# An antibody Fv against human RSPRY1

The starting design was an antibody Fv set against a short strand and neighbouring loops of human RING finger and SPRY domain-containing protein 1 (RSPRY1).

Target sequence: LFLKEGRQLTYEKVNLSSIRAMLNSNDVSEYLKISPHGLEARCDASSFESVRCTFCVDAGVWYYEVTVVTSGVMQIGWATRDSKFLNHEGYGIGDDEYSCAYDGCRQLIWYNARSKPHIHPCWKEGDTVGFLLDLNEKQMIFFLNGNQLPPEKQVFSSTVSGFFAAASFMSYQQCEFNFGAKPF

Starting design: VH: QVQLQESGPGLVKPSQTLSLTCSFSGFSLSTEGVYVGWIRQPSGKGLEWLAHINMDDWTYYNPSLKSRLTISKDTSKNQVSLKITSVTAADTAVYFCARSPYFGYWFDSWGQGTLVTVSS VL: DIQMTQSTSSLSASVGDRVTITCRASQSIYSYLNWYQQKPGKAVKLLIYWASRLESGVPSRFSGSGSGTDYTLTISSLQQEDFATYFCQQSYDDPYTFGQGTKLEIK

The predicted pose of the binder on its target:
Amino acid sequence: LFLKEGRQLTYEKVNLSSIRAMLNSNDVSEYLKISPHGLEARCDASSFESVRCTFCVDAGVWYYEVTVVTSGVMQIGWATRDSKFLNHEGYGIGDDEYSCAYDGCRQLIWYNARSKPHIHPCWKEGDTVGFLLDLNEKQMIFFLNGNQLPPEKQVFSSTVSGFFAAASFMSYQQCEFNFGAKPF
Amino acid sequence: QVQLQESGPGLVKPSQTLSLTCSFSGFSLSTEGVYVGWIRQPSGKGLEWLAHINMDDWTYYNPSLKSRLTISKDTSKNQVSLKITSVTAADTAVYFCARSPYFGYWFDSWGQGTLVTVSS
Amino acid sequence: DIQMTQSTSSLSASVGDRVTITCRASQSIYSYLNWYQQKPGKAVKLLIYWASRLESGVPSRFSGSGSGTDYTLTISSLQQEDFATYFCQQSYDDPYTFGQGTKLEIK
Repeated sequence: LFLKEGRQLTYEKVNLSSIRAMLNSNDVSEYLKISPHGLEARCDASSFESVRCTFCVDAGVWYYEVTVVTSGVMQIGWATRDSKFLNHEGYGIGDDEYSCAYDGCRQLIWYNARSKPHIHPCWKEGDTVGFLLDLNEKQMIFFLNGNQLPPEKQVFSSTVSGFFAAASFMSYQQCEFNFGAKPF
Repeated sequence: QVQLQESGPGLVKPSQTLSLTCSFSGFSLSTEGVYVGWIRQPSGKGLEWLAHINMDDWTYYNPSLKSRLTISKDTSKNQVSLKITSVTAADTAVYFCARSPYFGYWFDSWGQGTLVTVSS
Repeated sequence: DIQMTQSTSSLSASVGDRVTITCRASQSIYSYLNWYQQKPGKAVKLLIYWASRLESGVPSRFSGSGSGTDYTLTISSLQQEDFATYFCQQSYDDPYTFGQGTKLEIK
């Protein structure tokens, strides 16, 4: 999925017959449940469970969306292959220098296990959260129902590889991913 | 009471390095979310943000000036320093240091400023 | 860079007047906007952050509003101590740019 920042969202649709953009059941922590179509995830365990998607992007502008199914703590964003799932220690996406995540429950942006607040209200069930990765300008932008936050740039100082869409889930949290199969 | 005080050379010759120090009291950089930064104001012109830094050396620089700026801290002395290399007359300004209590999103306490003139 | 424009550089008013100072961003900044007050010989003072939130210790006659690209600072009943220069600043994207200022003078 490919977008132009700052005016009107545009994207390139991934051809599902040659590559499937979905959550990667082979790149997931032990207790995260992934739906049969690969677009929905739920944690039923007490640990902080994580997943990356099936595709890695290293050039261009990319965008995906998530529908909030439960409004609890999730950290959703982008991670390289070097980001580790330390789920028994409570670390998820945004808790190392190789990942950056939006948390709409606690109103935080996570990078390198540090957080900073954002101006968005707490997310609610049914909300649409957007995730833009601009590899040309080296920035990540998060959206809640189309309202964007300041670009995040710190994660690019530590990364030398491409990014995956990625997420971490607290107990009983669930969301549904849209990598472009549905219109944005 | 939060106080910040700038000190600097007053006069600097072109091509030299400008060094500024901000000494502060009434708060600590060790508090989460606290940054100290530098803003300058050339005579008759607006304010220009330069840089800010926190306790973990997370640094943010104005991109147009980044190649010439170095911000650093000494937490034990309650000081933050700024160096600007290769100065020109365009760097003549009043230089302010300021505290952000909240991740650099705003600056709630400012020093009085120190004038630096770049002249032969 | 995001340009911040304060279209009025100088404004004359009397004590008791309602004063509005405007600020326009060259692109949407999503309420990441601050207002500061500067007086000669005194430290710069934060008035408003995140477009509409009043800094602690700032009199309630000051208020901020706006969204998108257009923001305003309002002083509901001007006092003698309010004659100063007022700057907006966006904190949305680096460089975190300021408007050029609006000087509020005694009529």

All structures and binding changes described here were computed, not measured in the laboratory. Numbering is sequential along each chain; antibody residues are marked VH or VL, and unmarked residues belong to the target.

In CDR-H2, VH Asp56 formed a salt bridge with Arg114, and VH Trp58 lay against Tyr111 and Arg114. In CDR-H3, VH Tyr102, VH Phe103 and VH Tyr105 gathered around Pro117. Light-chain aromatics covered His118, Ile119 and the loop from Gln148 to Pro151, while VL Asp93 and VL Asp94 paired with Lys153.

## The edge of CDR-H2 and the light-chain loops

In trial 1, VH M55F left the predicted interaction essentially unaffected. Neither methionine nor phenylalanine made steady contact with the target from this CDR-H2 position. Hydrogen bonds appeared between VH Glu32 and Ser115 without evident benefit, and the starting design remained the running best.

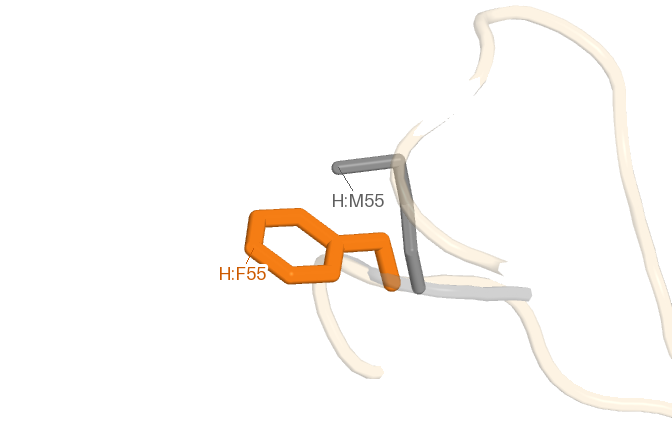
VH M55F, with the old side chain gray and the new one orange; target residues, blue in other close-ups, are too distant to be drawn. The close-ups each come from a single predicted structure, whose polar contacts are dashed; the description keeps to bonds found in a majority of the models.

Trial 2, VL D93I, registered a large fall in predicted affinity. The CDR-L3 aspartate had rested against Pro151 and formed a salt bridge with Lys153. The variant could not be placed reliably and was dropped; a plausible cause was that isoleucine offered the lysine no countercharge.

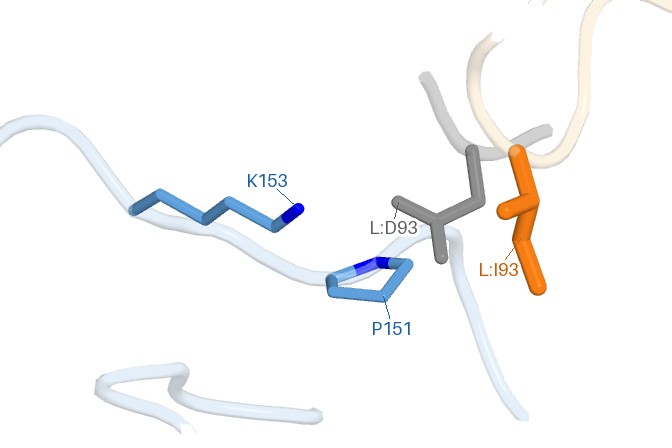
VL D93I beside target Pro151 and Lys153.

In trial 3, VL Y32F was predicted to be a far weaker binder than the running best and was set aside. The CDR-L1 tyrosine had touched Ile119 and Pro150 and hydrogen-bonded to the Ile119 backbone. No dependable pose emerged for phenylalanine, but since it lacks only the hydroxyl, that hydrogen bond was probably important.

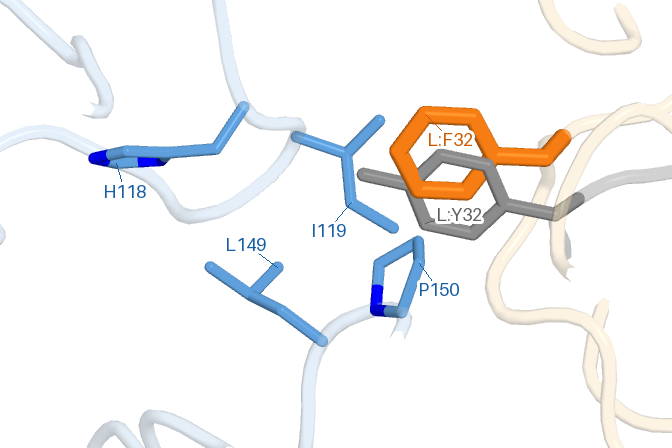
VL Y32F with target His118, Ile119, Leu149 and Pro150.

## The heavy chain along the Arg114–Pro117 strand

With VH M55W, in trial 4, the complex was expected to form more readily. Where methionine had found no steady partner, tryptophan grazed Arg114. The larger indole may have bridged a gap that methionine and phenylalanine could not, although so light a contact was only a partial explanation. This variant became the running best.

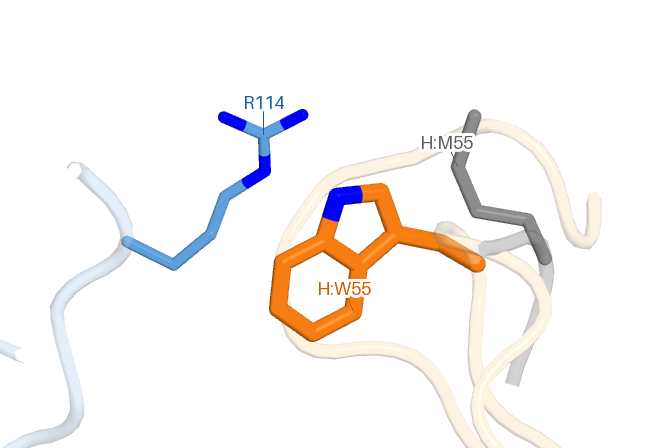
VH M55W near target Arg114.

In trial 5, VH F103E sharply reduced predicted binding and was not kept. The CDR-H3 phenylalanine had lain against Lys116 and Pro117, whereas the glutamate variant had no trustworthy pose. An acid might seem suited to a neighbouring lysine, but the ring had probably been using the hydrocarbon surfaces of lysine and proline, which a carboxylate covers poorly.

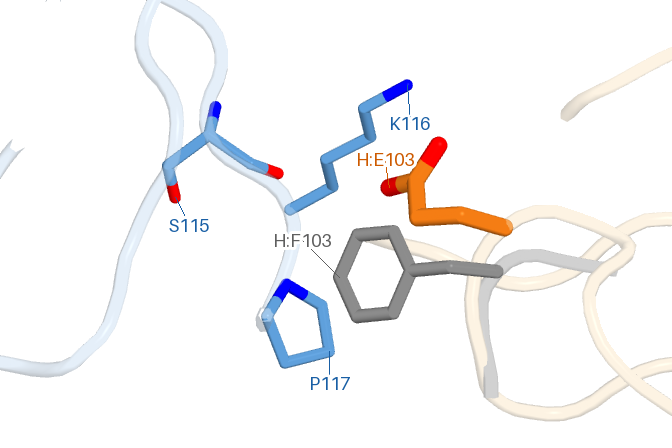
VH F103E with target Ser115, Lys116 and Pro117.

Under VH Y105L/VL D93Q, in trial 6, the modelled interaction was strongly disfavoured, and neither mutation was retained. VH Tyr105 had touched Pro117 and hydrogen-bonded to its backbone, a bond that a leucine side chain cannot make. Glutamine removed the charge with which VL Asp93 had engaged Lys153. The resulting pose was uncertain, and either loss, or both, could have been responsible.

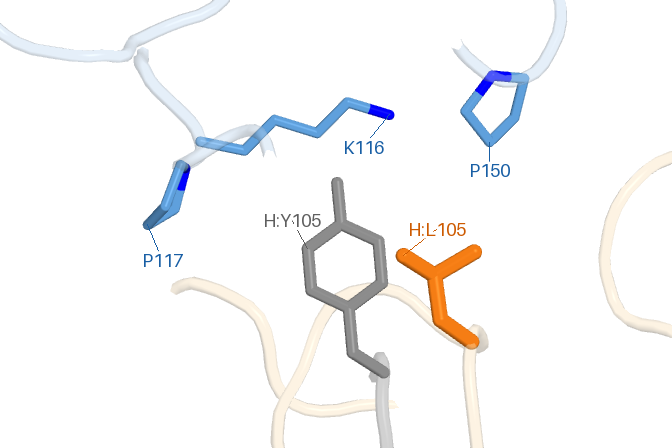
VH Y105L with target Lys116, Pro117 and Pro150.

Trial 7, VH F103I, registered a fall in predicted affinity and was discarded. The pose shifted, and isoleucine met Ile119 instead of Lys116 and Pro117. New contacts formed, including VH Tyr35 against Pro117, but VH Tyr102 left that proline and VH Asp56 lost its salt bridge to Arg114. Hydrophobicity alone apparently could not replace a flat ring.

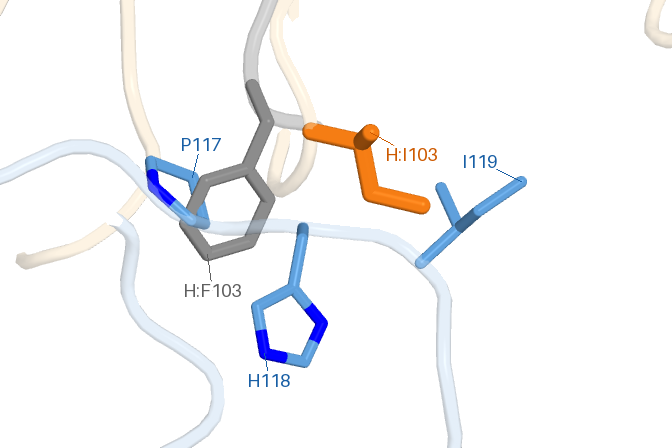
VH F103I with target Pro117, His118 and Ile119, the previous binder superimposed on the new pose.

In trial 8, VH W58Y/F103W was predicted to be a stronger binder than the running best and replaced it. VH Trp58 had by then been packing against Tyr111, Asn112 and Gln154, which the smaller tyrosine only brushed. VH Trp103 preserved the contacts with Lys116 and Pro117 and added a hydrogen bond to the Ser115 backbone. An indole supplies both a flat face and an NH donor, a plausible advantage here, but neither mutation was tested alone.

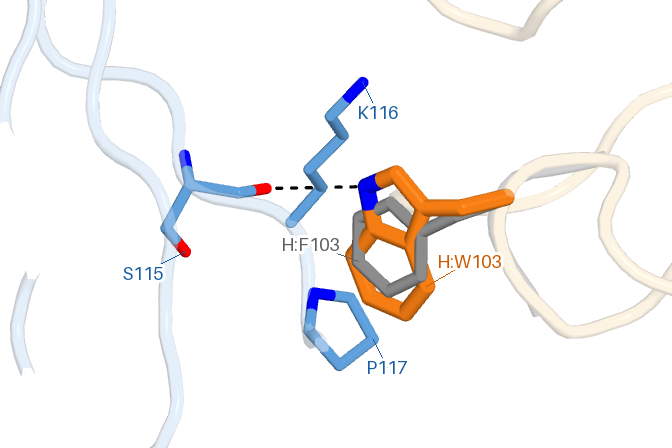
VH F103W with target Ser115, Lys116 and Pro117.

## CDR-H2 around Tyr111 and Arg114

With VH Y58M, in trial 9, the complex was expected to form less readily. Of the tyrosine's light contacts with Tyr111, Asn112 and Gln154, methionine kept only the last. Elsewhere VH Tyr60 settled against Gln154, and VL Trp50 lost contact with His118. A rigid ring may have filled this space better than a flexible chain, and tyrosine stayed.

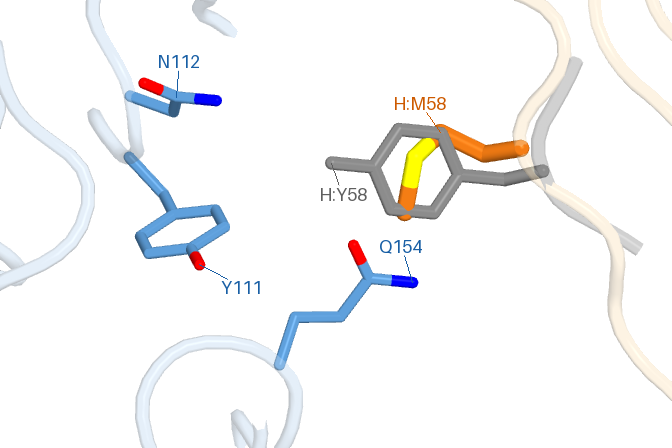
VH Y58M with target Tyr111, Asn112 and Gln154.

In trial 10, VH N54G reduced predicted binding and was dropped. Neither residue touched the target steadily, so the effect was probably indirect. VH Tyr58 gained packing against Tyr111 and Arg114, but VH Asp56 exchanged its salt bridge with Arg114 for a hydrogen bond from its own backbone. Glycine may have loosened the loop that presented this acid.

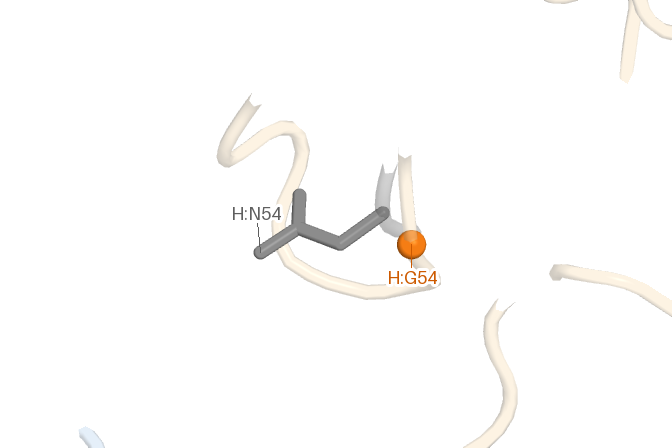
VH N54G, with no target residue near enough to be drawn.

Under VH N54D, in trial 11, the modelled interaction was favoured. Aspartate, much the same size as asparagine, formed a salt bridge with Arg114 where there had been no steady contact. VH Trp55 and VH Tyr58 also closed against that arginine. The added charge probably helped hold it among acids and rings, both good partners for a guanidinium group. The mutation was carried forward.

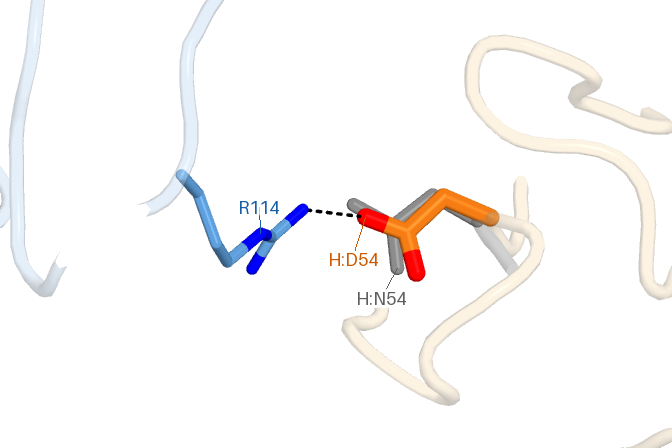
VH N54D beside target Arg114.

## The aromatic rings over Pro117–Ile119

Trial 12, VH Y102F, registered no clear change in predicted affinity, and tyrosine was retained. Both rings lay against Pro117, suggesting that this hydroxyl mattered little. Elsewhere VH Tyr105 lost its packing against the proline, while VL Gln27 reached Arg7 and VL Tyr32 met Leu149.

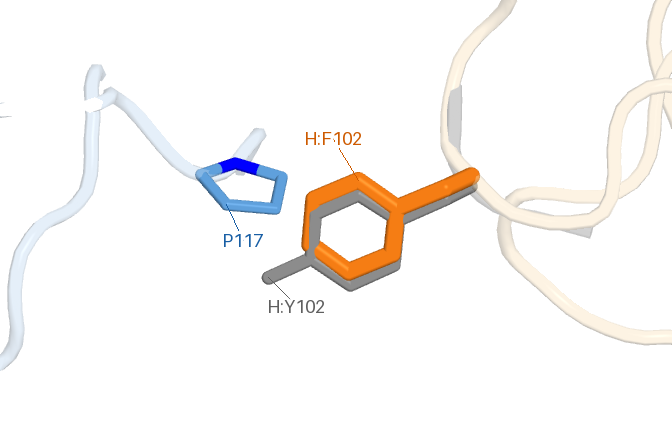
VH Y102F beside target Pro117.

In trial 13, VL W50A was predicted to bind about as well as the running best, which stayed unchanged. The CDR-L2 tryptophan had covered His118 and Ile119, whereas alanine scarcely reached Ile119. VL Tyr30 lost its hydrogen bond to Gln148 but gained contacts with His120 and Asn147. Either the large ring contributed little, or such rearrangements compensated for its removal.

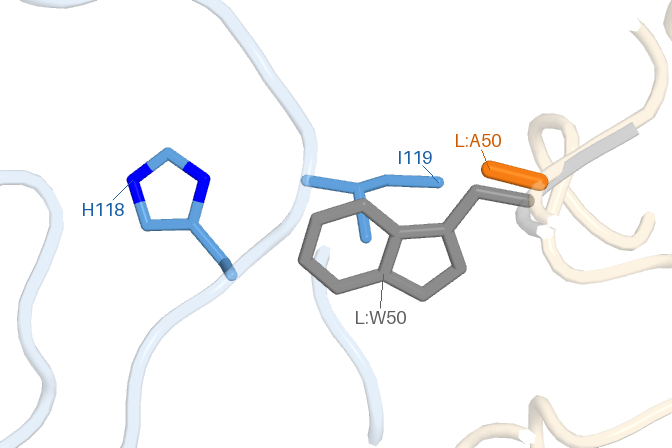
VL W50A with target His118 and Ile119.

With VH W103V, in trial 14, the complex was expected to form less readily, so tryptophan stayed. Valine still touched Pro117 but lost Lys116 and the hydrogen bond to the Ser115 backbone. The pose shifted, separating VH Tyr105 from Pro117 and moving VH Trp55 from Arg114 to Lys116. Like isoleucine, this branched side chain seemed unable to keep the heavy chain in register.

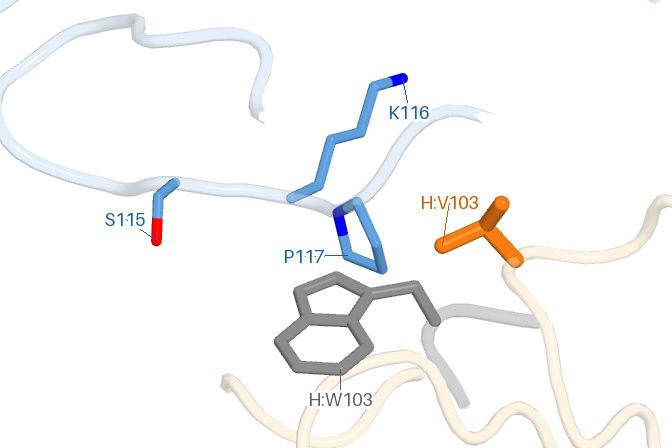
VH W103V with target Ser115, Lys116 and Pro117, the previous binder superimposed on the new pose.

## The interface as a whole

The highest-ranked design was that of trial 11, carrying VH N54D/M55W/W58Y/F103W and an unchanged VL. Its predicted binding was far better than that of the starting design, and its interface was modelled with confidence.

Final design: VH: QVQLQESGPGLVKPSQTLSLTCSFSGFSLSTEGVYVGWIRQPSGKGLEWLAHIDWDDYTYYNPSLKSRLTISKDTSKNQVSLKITSVTAADTAVYFCARSPYWGYWFDSWGQGTLVTVSS VL: DIQMTQSTSSLSASVGDRVTITCRASQSIYSYLNWYQQKPGKAVKLLIYWASRLESGVPSRFSGSGSGTDYTLTISSLQQEDFATYFCQQSYDDPYTFGQGTKLEIK

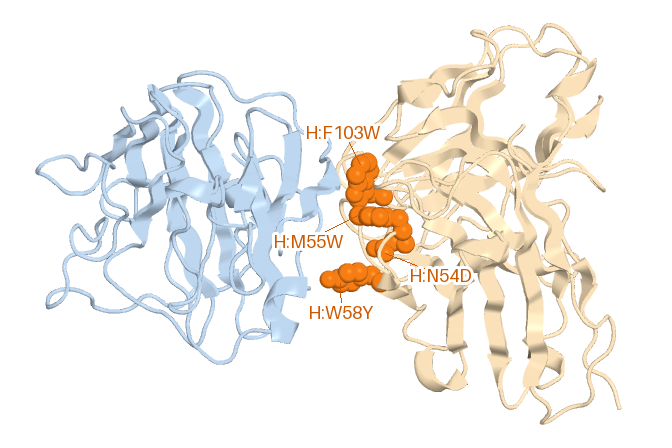
The final complex, with the target pale blue, the binder pale orange and the side chains that differ from the start as orange spheres.

Around Arg114, the predictions favoured acids at VH 54 and 56, tryptophan at VH 55 and an aromatic ring at VH 58. Against Lys116 and Pro117 they favoured a large aromatic at VH 103, where tryptophan also reached the Ser115 backbone. On the light-chain side, they favoured tyrosine at VL 32 for the Ile119 backbone and aspartate at VL 93 for Lys153. VH Tyr105 seemed worth preserving, although it was never changed alone, whereas the VH Tyr102 hydroxyl and the VL Trp50 ring each appeared dispensable.

The choices to avoid, by these predictions, were an acidic or branched aliphatic residue at VH 103, glycine at VH 54, methionine at VH 58, and removal of the hydroxyl at VL 32 or the charge at VL 93.